Scientist: The target is the divalent-cation tolerance protein CutA from Gemmatimonadetes.

Target sequence: MGSREPFRGGARGPAPAPGVCVVFVTGPDRDVLLALGRTLVEERLAACASVLGGVRSVFRWGAAVEEAEEALAILKTTRARLEELTVRIRALHSYDEPEVVAVPAAGGSASYLAWVAGAVADG

Starting minibinder: GEEIEEDLEEFEEEAKEYLKEFKEEYREVMEELGLSEEELDEVAEKIVKQAKKYYKKRRNSKHKITVDGMMKIFRLMLESFLSKLLQ

The two are predicted to dock like this:
């Protein structure tokens, strides 16, 4: 079934890993981060953006522990686009020092990962 | 204090100028969508209020928002509003 069956219509079986990355971005509220995510998807720098409100962040800043109400955006992109995506987020982000952190996907649904790669491929 | 008020006034002036240019640039699109200038003014006013809220709330924070940050919120949200209507 695996590698022995021909595929039609351009569909493929298991393919080389496309280097998908999950990117975490915090921001002031859900609507601001959704607008950010929309822009990044429209520019094909991210395949999708999921945004959560109701986030409480706790962190040290200087001599104090600070707490803030925020939102969180979860983006999917590829390693090939990650540097450009990061630069664009910094250009659009309202914080003076925005949080942008990426982790590589360890694995997942092959068709979904391929979709992510195709969505941010050169357009 | 006075620094806060100066920052807010600077933001308001820049946002007003951006909105003016936005209306001129997208006048035909707005007419096609049936979006009045009054409706856009109301949207812009809500965004300005929200940006000022975060500026005041986060002045001495790792998540500091400057006048430039308020303008980024304003531009991003206004453009996103129009983009959603075009879809």
């Amino acid at each position: 079934m695996g590698s022995r069956e021909p595929f039609r219509g351009g569909a493929r079986g298991p393919a080389p890993a496309p280097g998908v990355c999950v990117v975490f971005v915090t921001g002031p509220d859900r609507d601001v981060l959704l607008a950010l995510g929309r822009t990044l998807v429209e520019e094909r720098l991210a395949a999708c953006a999921s945004v959560l409100g109701g986030v409480r962040s706790v962190f040290r800043w200087g001599a104090a522990v600070e707490e803030a109400e925020e939102a969180l955006a979860i983006l999917k992109t590829t390693r090939a686009r990650l540097e450009e995506l990061t630069v664009r987020i910094r250009a659009l982000h309202s914080y003076d020092e925005p949080e942008v952190v990426a982790v590589p996907a360890a694995g997942g649904s092959a068709s979904y990962l391929a979709w992510v790669a195709g969505a941010v491929a050169d357009g | 204090g006075e620094e806060i008020e100066e920052d807010l006034e600077e933001f308001e002036e820049e946002a007003k100028e951006y909105l003016k240019e936005f209306k001129e640039e997208y006048r035909e699109v707005m007419e096609e969508l049936g979006l009045s200038e009054e409706e856009l003014d109301e949207v812009a006013e809500k965004i300005v209020k929200q940006a000022k809220k975060y500026y005041k709330k986060r002045r001495n924070s790792k998540h500091k928002i400057t006048v430039d940050g308020m303008m980024k919120i304003f531009r991003l949200m206004l453009e996103s509003f129009l983009s959603k209507l075009l879809q």

Colleague: All structures and binding effects here are computed, not measured.

Scientist: The first candidate changes binder Arg58 to Phe and Lys62 to Pro, both in a loop. Arg58 hydrogen-bonds to target Glu69 and Tyr95; Lys62 touches target Phe59, Trp61, Glu66 and Glu97. Is this likely to strengthen binding?

Colleague: Yes, binding is predicted to improve, making this our template. Phe58 packs against target Pro28 and Tyr95. Pro62 keeps the aromatic contacts and bonds backbone to backbone with target Glu97, while binder Ser61 gains target Trp61 and Asp96. Proline may stiffen the loop, though either mutation could be responsible.

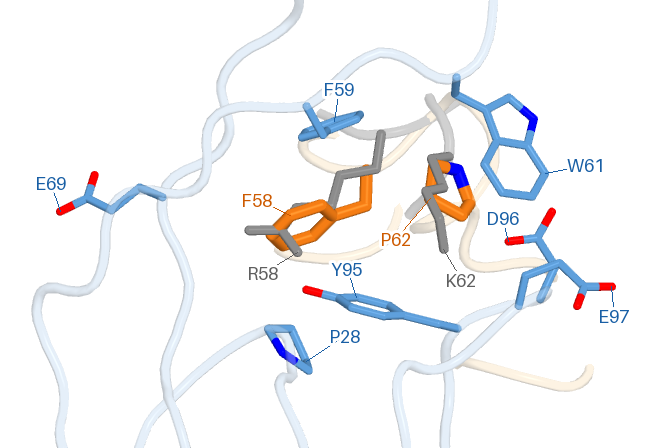
Arg58 to Phe and Lys62 to Pro, with old side chains gray, new ones orange, and target residues including Pro28, Trp61 and Tyr95 blue. Each close-up shows one of several predicted models, with close polar atoms joined by dashes; the discussion ignores those that don't recur across predictions.

Scientist: How would Lys57 to Arg, His63 to Tyr and Ile73 to Lys change engagement? On the target, the originals touch Glu69, the Phe59/Glu70/Tyr95 patch and Val32/Ser94, respectively.

Colleague: Predicted engagement weakens sharply, with no reliable binding arrangement. Burying a charge against target Val32 may contribute.

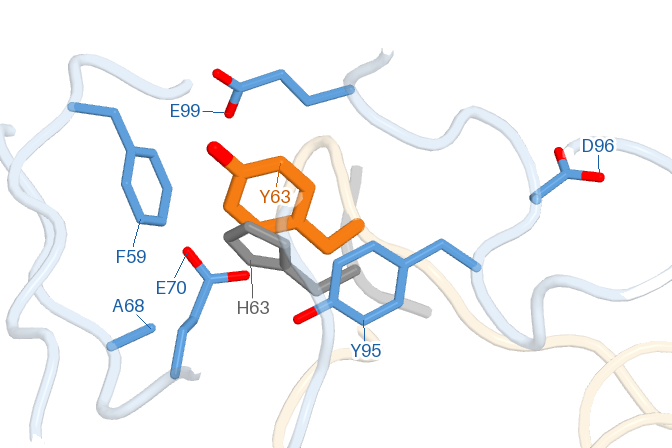
His63 to Tyr, near target Phe59, Glu70 and Tyr95.

Scientist: Binder Ser61 touches target Trp61 and Asp96, Ile65 meets target Pro28, Ser94 and Tyr95, and Lys72 bonds to the target backbone at Ala91 and His93. Would Ser61 to Met, Ile65 to Tyr and Lys72 to Val compromise the hold?

Colleague: Yes, severely, in the prediction, and no convincing complex emerges. Valine's side chain cannot make lysine's hydrogen bonds, and the larger residues may crowd the loop.

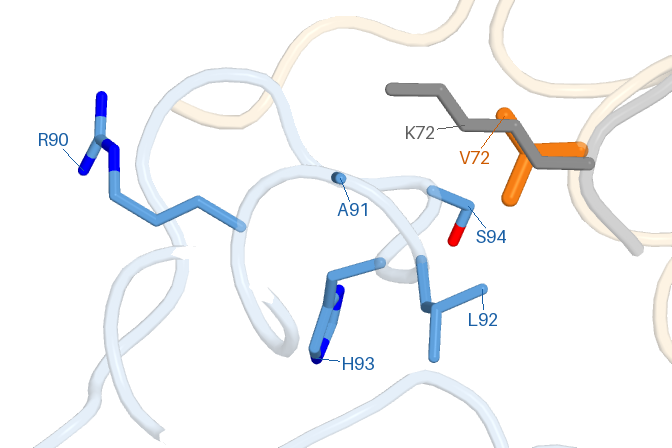
Lys72 to Val, near target Ala91 and His93.

Scientist: Briefly, how do Lys57 to Tyr, Phe58 to Ile and Ile65 to His change binding? Lys57 bonds to target Glu69's backbone; the other two share target Pro28 and Tyr95.

Colleague: They greatly erode predicted binding. Tyr57 grazes target Ala68, Ile58 keeps only target Tyr95, and His65 makes no lasting contact. Lost packing around target Pro28 probably loosens the loop.

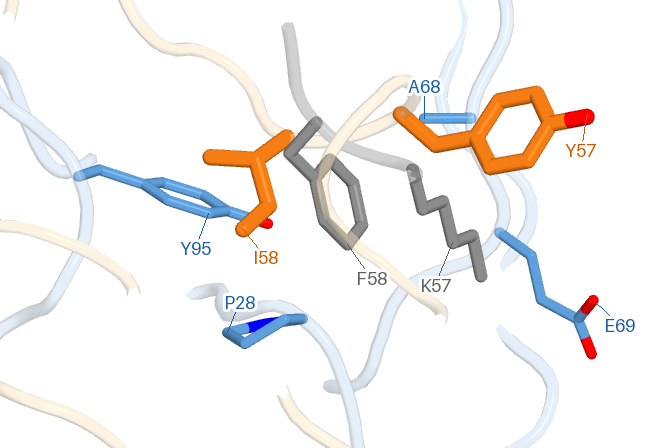
Phe58 to Ile and Lys57 to Tyr, near target Pro28, Glu69 and Tyr95.

Scientist: Could Glu37 to Asp, Tyr54 to Ala and His63 to Asn boost affinity? Glu37 has no regular partner, Tyr54 touches target Pro28 and Asp29, and His63 contacts target Phe59, Glu70, Tyr95 and Asp96.

Colleague: Yes, predicted affinity rises, and this becomes the template. Asp37 stays uninvolved, Ala54 brushes target Pro28, and Asn63 rests on target Tyr95. Binder Lys57 gains packing against target Glu69, but the contacts mostly shrink and don't explain the gain.

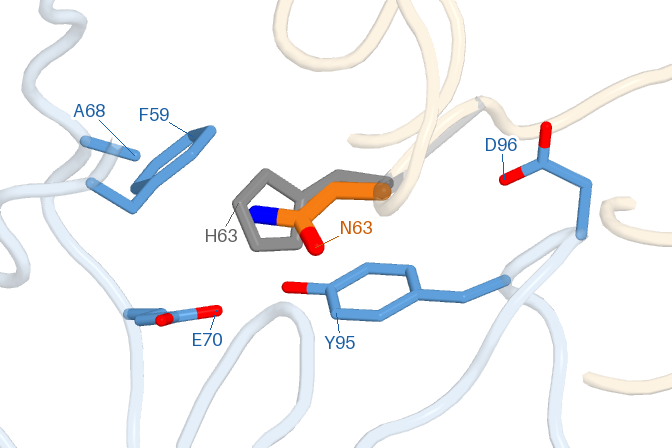
His63 to Asn, near target Glu70, Tyr95 and Asp96.

Scientist: Are Gln50 to Tyr, Asn63 to Val and Gly69 to Tyr likely to strengthen binding? Gln50 bonds to target Asp29, Asn63 meets target Tyr95, and Gly69 skims target Ser94.

Colleague: No, predicted binding is much weaker, with no dependable placement. Tyrosine may not fit where glycine sits in helix 3.

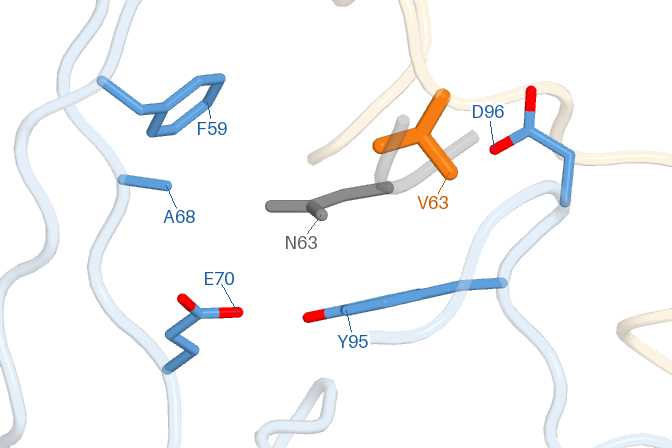
Asn63 to Val, overlaid on the template's pose near target Glu70 and Tyr95.

Scientist: How would Lys57 to Phe, Phe58 to Leu and Lys84 to Leu alter engagement? Their present target partners are Glu69, Pro28/Tyr95 and Arg38, respectively.

Colleague: Computed engagement drops steeply, leaving the binder's position uncertain. Perhaps leucine cannot replace the flat ring at 58, but the effects are inseparable.

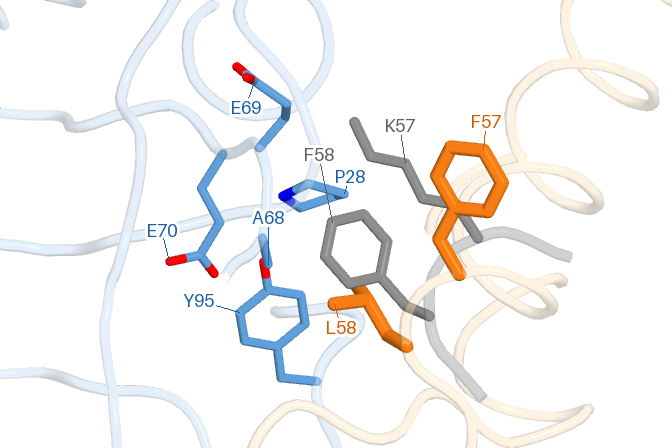
Phe58 to Leu and Lys57 to Phe, near target Pro28, Glu69 and Tyr95.

Scientist: Would Lys57 to Tyr, Phe58 to Tyr and Asn63 to Gln loosen the hold? Together the originals cover target Glu69, Pro28 and Tyr95.

Colleague: Yes, the modelled hold is far weaker. Both tyrosines bond to the target backbone and Gln63 reaches target Phe59, Glu70 and Tyr95, but binder Lys64 loses packing and a hydrogen bond with target Asp96. The new contacts may displace the loop.

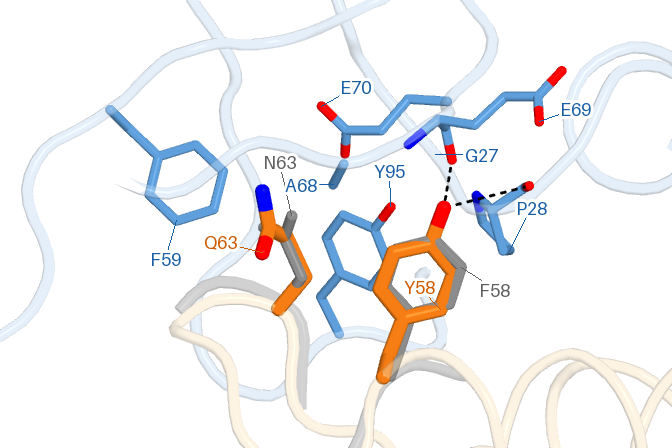
Phe58 to Tyr and Asn63 to Gln, near target Pro28, Glu69 and Glu70.

Scientist: Explain what Gln50 to Ile, Lys56 to Leu and Leu86 to Ala do to binding. Only Gln50, in helix 2, has a consistent partner, target Asp29.

Colleague: They boost predicted binding, and all three join the template. Ile50 trades the hydrogen bond for packing against target Asp29, binder Ala54 settles onto target Pro28, and binder Phe58 adds target Glu70. Helix 2 may sit more snugly.

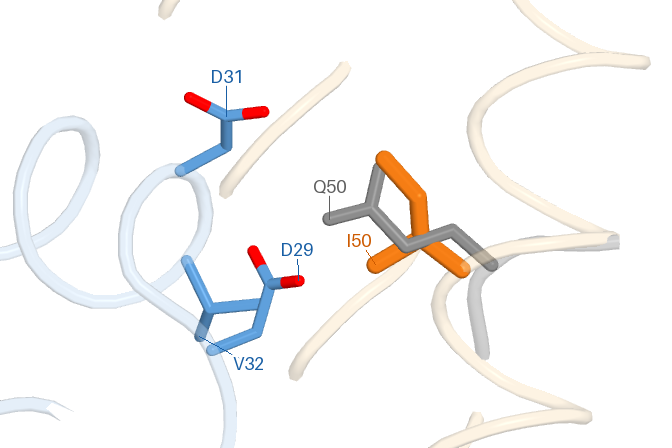
Gln50 to Ile, near target Asp29, Asp31 and Val32.

Scientist: Could Pro62 to Ser and Lys72 to Asn raise affinity? Pro62 contacts target Phe59, Trp61 and Glu97; Lys72 bonds to target Ala91 and His93.

Colleague: No, expected affinity falls greatly. Asn72 keeps those bonds, but Ser62 loses target Glu97, and neighboring loop bonds to target Asp96 disappear. That suggests proline's rigidity matters.

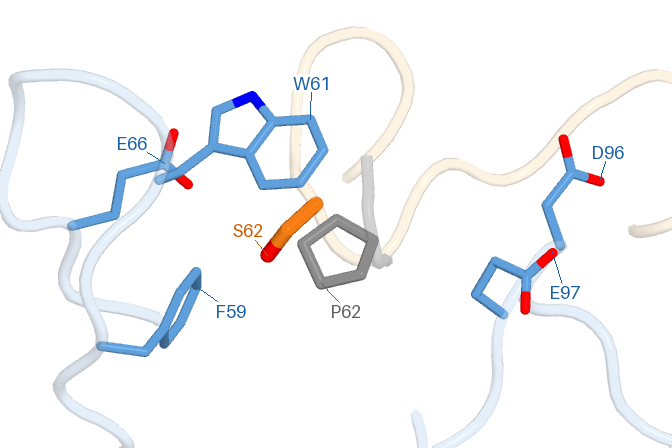
Pro62 to Ser, near target Phe59, Trp61 and Glu97.

Scientist: Are Ser61 to Met, Ile65 to Arg and Ile73 to His likely to help? On the target, the originals touch Trp61/Asp96, Pro28/Ser94/Tyr95 and Val32/Ser94, respectively.

Colleague: No, predicted binding suffers badly. Met61 shifts to target Phe59, Arg65 finds no stable partner, and His73 retains only target Val32. These sites seem to prefer compact, nonpolar isoleucines.

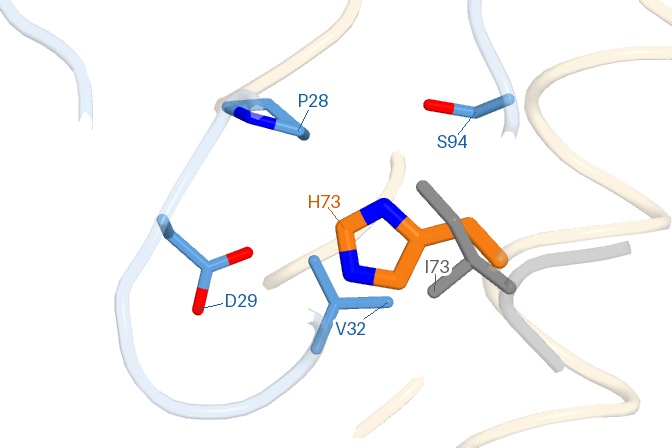
Ile73 to His, near target Val32 and Ser94.

Scientist: How would Asn63 to Leu and Lys64 to Tyr affect engagement? In this template Asn63 touches target Tyr95 and bonds to target Glu70 and Asp96; Lys64 pairs backbones with that same aspartate.

Colleague: Modelled engagement is much poorer. Leu63 packs against target Phe59, Glu70 and Tyr95 without hydrogen bonds, and Tyr64 only grazes target Tyr95 and Asp96. Greasy contact apparently cannot replace the polar network.

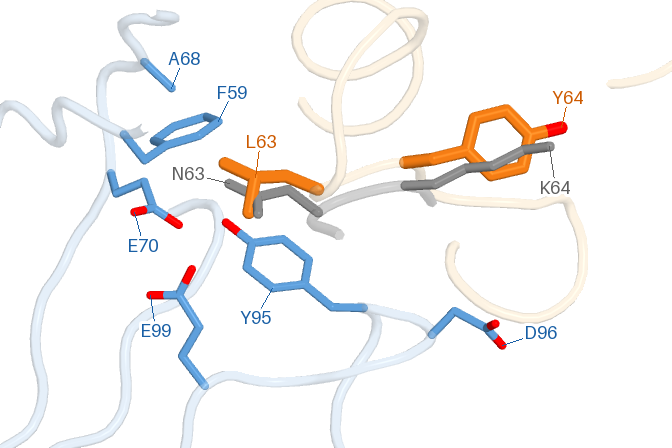
Asn63 to Leu and Lys64 to Tyr, near target Glu70, Tyr95 and Asp96.

Scientist: Would Phe58 to Tyr and Lys64 to Gln compromise the hold? Phe58 lies against target Pro28, Glu70 and Tyr95, and Lys64 against target Asp96.

Colleague: Yes, a large loss is predicted. Tyr58 bonds to target Glu69 but leaves target Tyr95, and Gln64 disengages. Both candidates with Tyr58 lose contacts with target Asp96, so the hydroxyl may pull the loop askew.

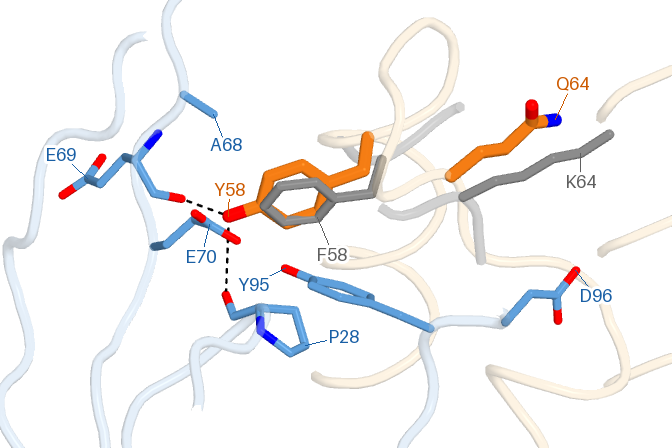
Phe58 to Tyr and Lys64 to Gln, near target Pro28, Tyr95 and Asp96.

Scientist: In brief, what do Ser61 to Ala, Lys72 to Pro and Lys84 to Glu do? Their current target partners are Trp61/Asp96, Ala91/His93 and the like-charged Arg38, respectively.

Colleague: They heavily erode computed binding, although Glu84 forms a salt bridge with target Arg38. Ala61 loses its contacts, and Pro72 forfeits lysine's hydrogen bonds and may distort helix 3.

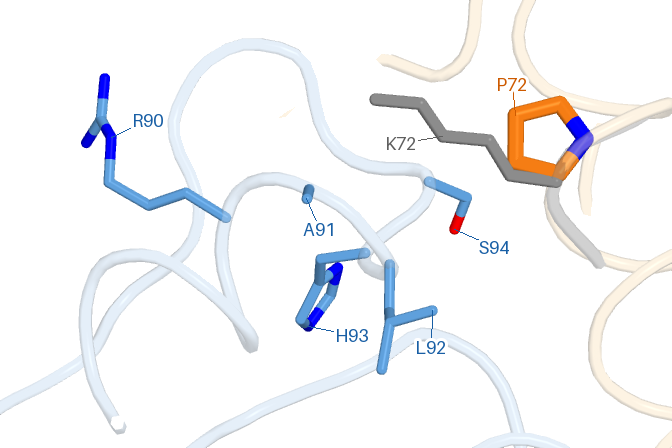
Lys72 to Pro, near target Ala91, Leu92 and His93.

Scientist: Could Pro62 to Met, Lys72 to Tyr and Ile73 to Gln improve affinity? The originals meet target Phe59/Trp61/Glu97, Ala91/His93 and Val32/Ser94, respectively.

Colleague: No, predicted affinity plunges, with no trustworthy docking. Disturbing the loop and helix 3 together probably removes too much support.

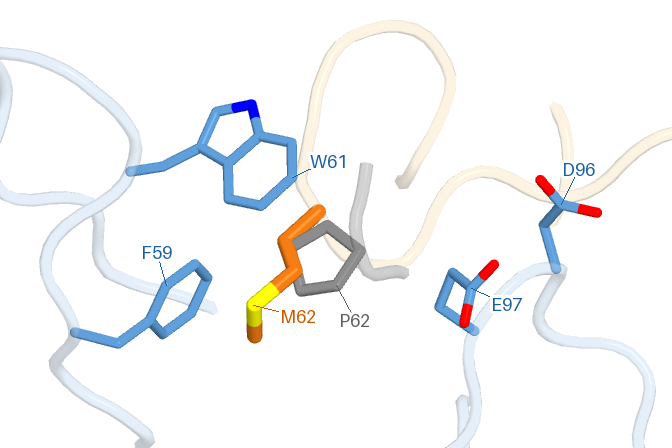
Pro62 to Met, near target Phe59, Trp61 and Glu97.

Scientist: Are Pro62 to Ala, Lys64 to Ser and Ser83 to Asp likely to tighten binding? The originals hydrogen-bond to target Glu97, Asp96 and Glu42, respectively.

Colleague: No, far weaker binding is expected. Ala62 loses target Glu97, Ser64 keeps only its backbone pairing, and Asp83 puts negative charge beside target Glu42. Loop flexibility and repulsion could both contribute.

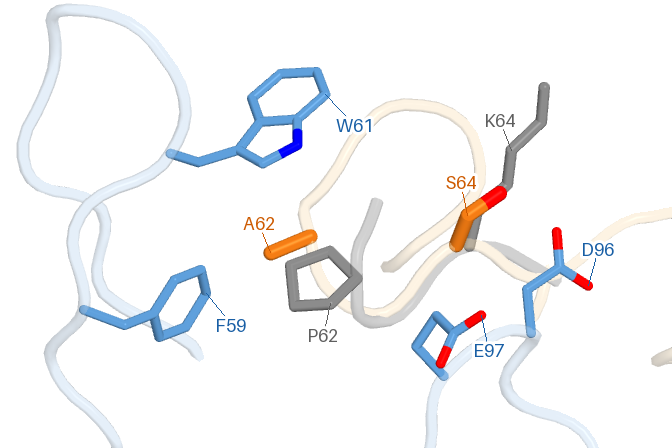
Pro62 to Ala and Lys64 to Ser, near target Trp61, Asp96 and Glu97.

Scientist: How would Lys57 to Asn and Lys72 to Trp change engagement? These lysines bond to the target backbone at Glu69 and Ala91/His93, respectively.

Colleague: Predicted engagement weakens drastically, and no clear bound structure results. Asparagine may be too short at 57, or tryptophan too bulky at 72.

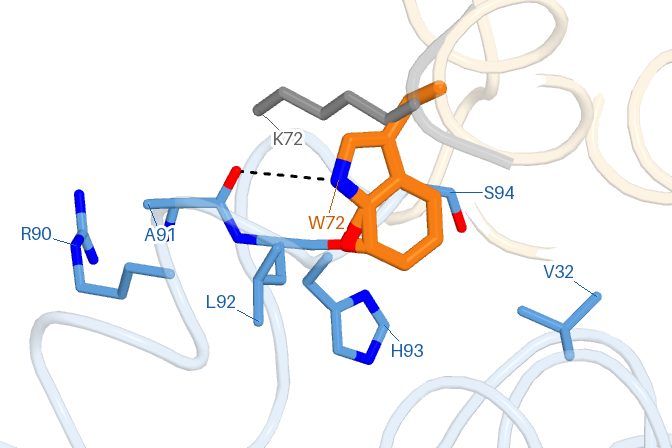
Lys72 to Trp, near target Ala91, Leu92 and His93.

Scientist: Which design comes out best?

Colleague: The template carrying Glu37 to Asp, Gln50 to Ile, Tyr54 to Ala, Lys56 to Leu, Arg58 to Phe, Lys62 to Pro, His63 to Asn and Leu86 to Ala. Its interface is confidently modelled, and its predicted binding is far better than the starting design's.

Final sequence: GEEIEEDLEEFEEEAKEYLKEFKEEYREVMEELGLSDEELDEVAEKIVKIAKKAYLKFRNSPNKITVDGMMKIFRLMLESFLSKLAQ

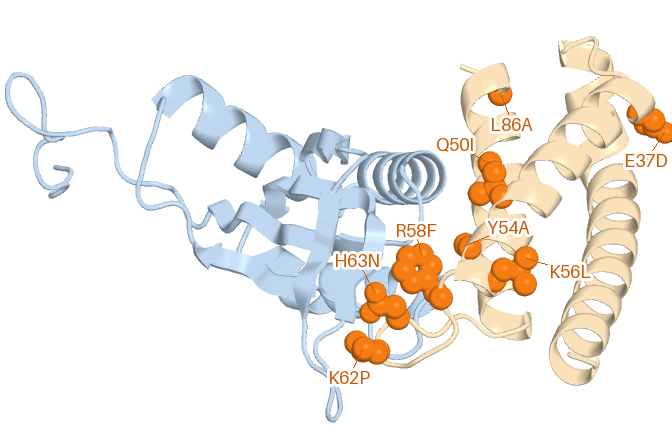
The final complex, with the target pale blue, the binder pale orange, and side chains that differ from the start as orange spheres.

Scientist: What does this target want from a binder?

Colleague: The predictions favor a well-ordered loop. Aromatic Phe58 and aliphatic Ile65 cover target Pro28 and Tyr95, while rigid Pro62 sits against target Phe59, Trp61 and Glu97. Small, polar Ser61 and Asn63, with the backbone of Lys64, supply hydrogen bonds around target Asp96 and Glu70.

In helix 2, they favor nonpolar Ile50 and small Ala54 beside target Asp29 and Pro28, with Lys57 reaching target Glu69. Helix 3 offers a hydrogen-bond donor at 72, hydrophobic Ile73, Leu76 and Met77 for the target helix around Val32 and Leu36, and neutral Ser83 for target Glu42.

They disfavor replacing binder Phe58 or Pro62, polar residues at 65 or 73, and aromatics, valine or proline at 72. An added salt bridge or hydrogen bond does not appear to compensate for disrupted loop contacts. Every candidate combines mutations, so these single-position preferences remain inferences.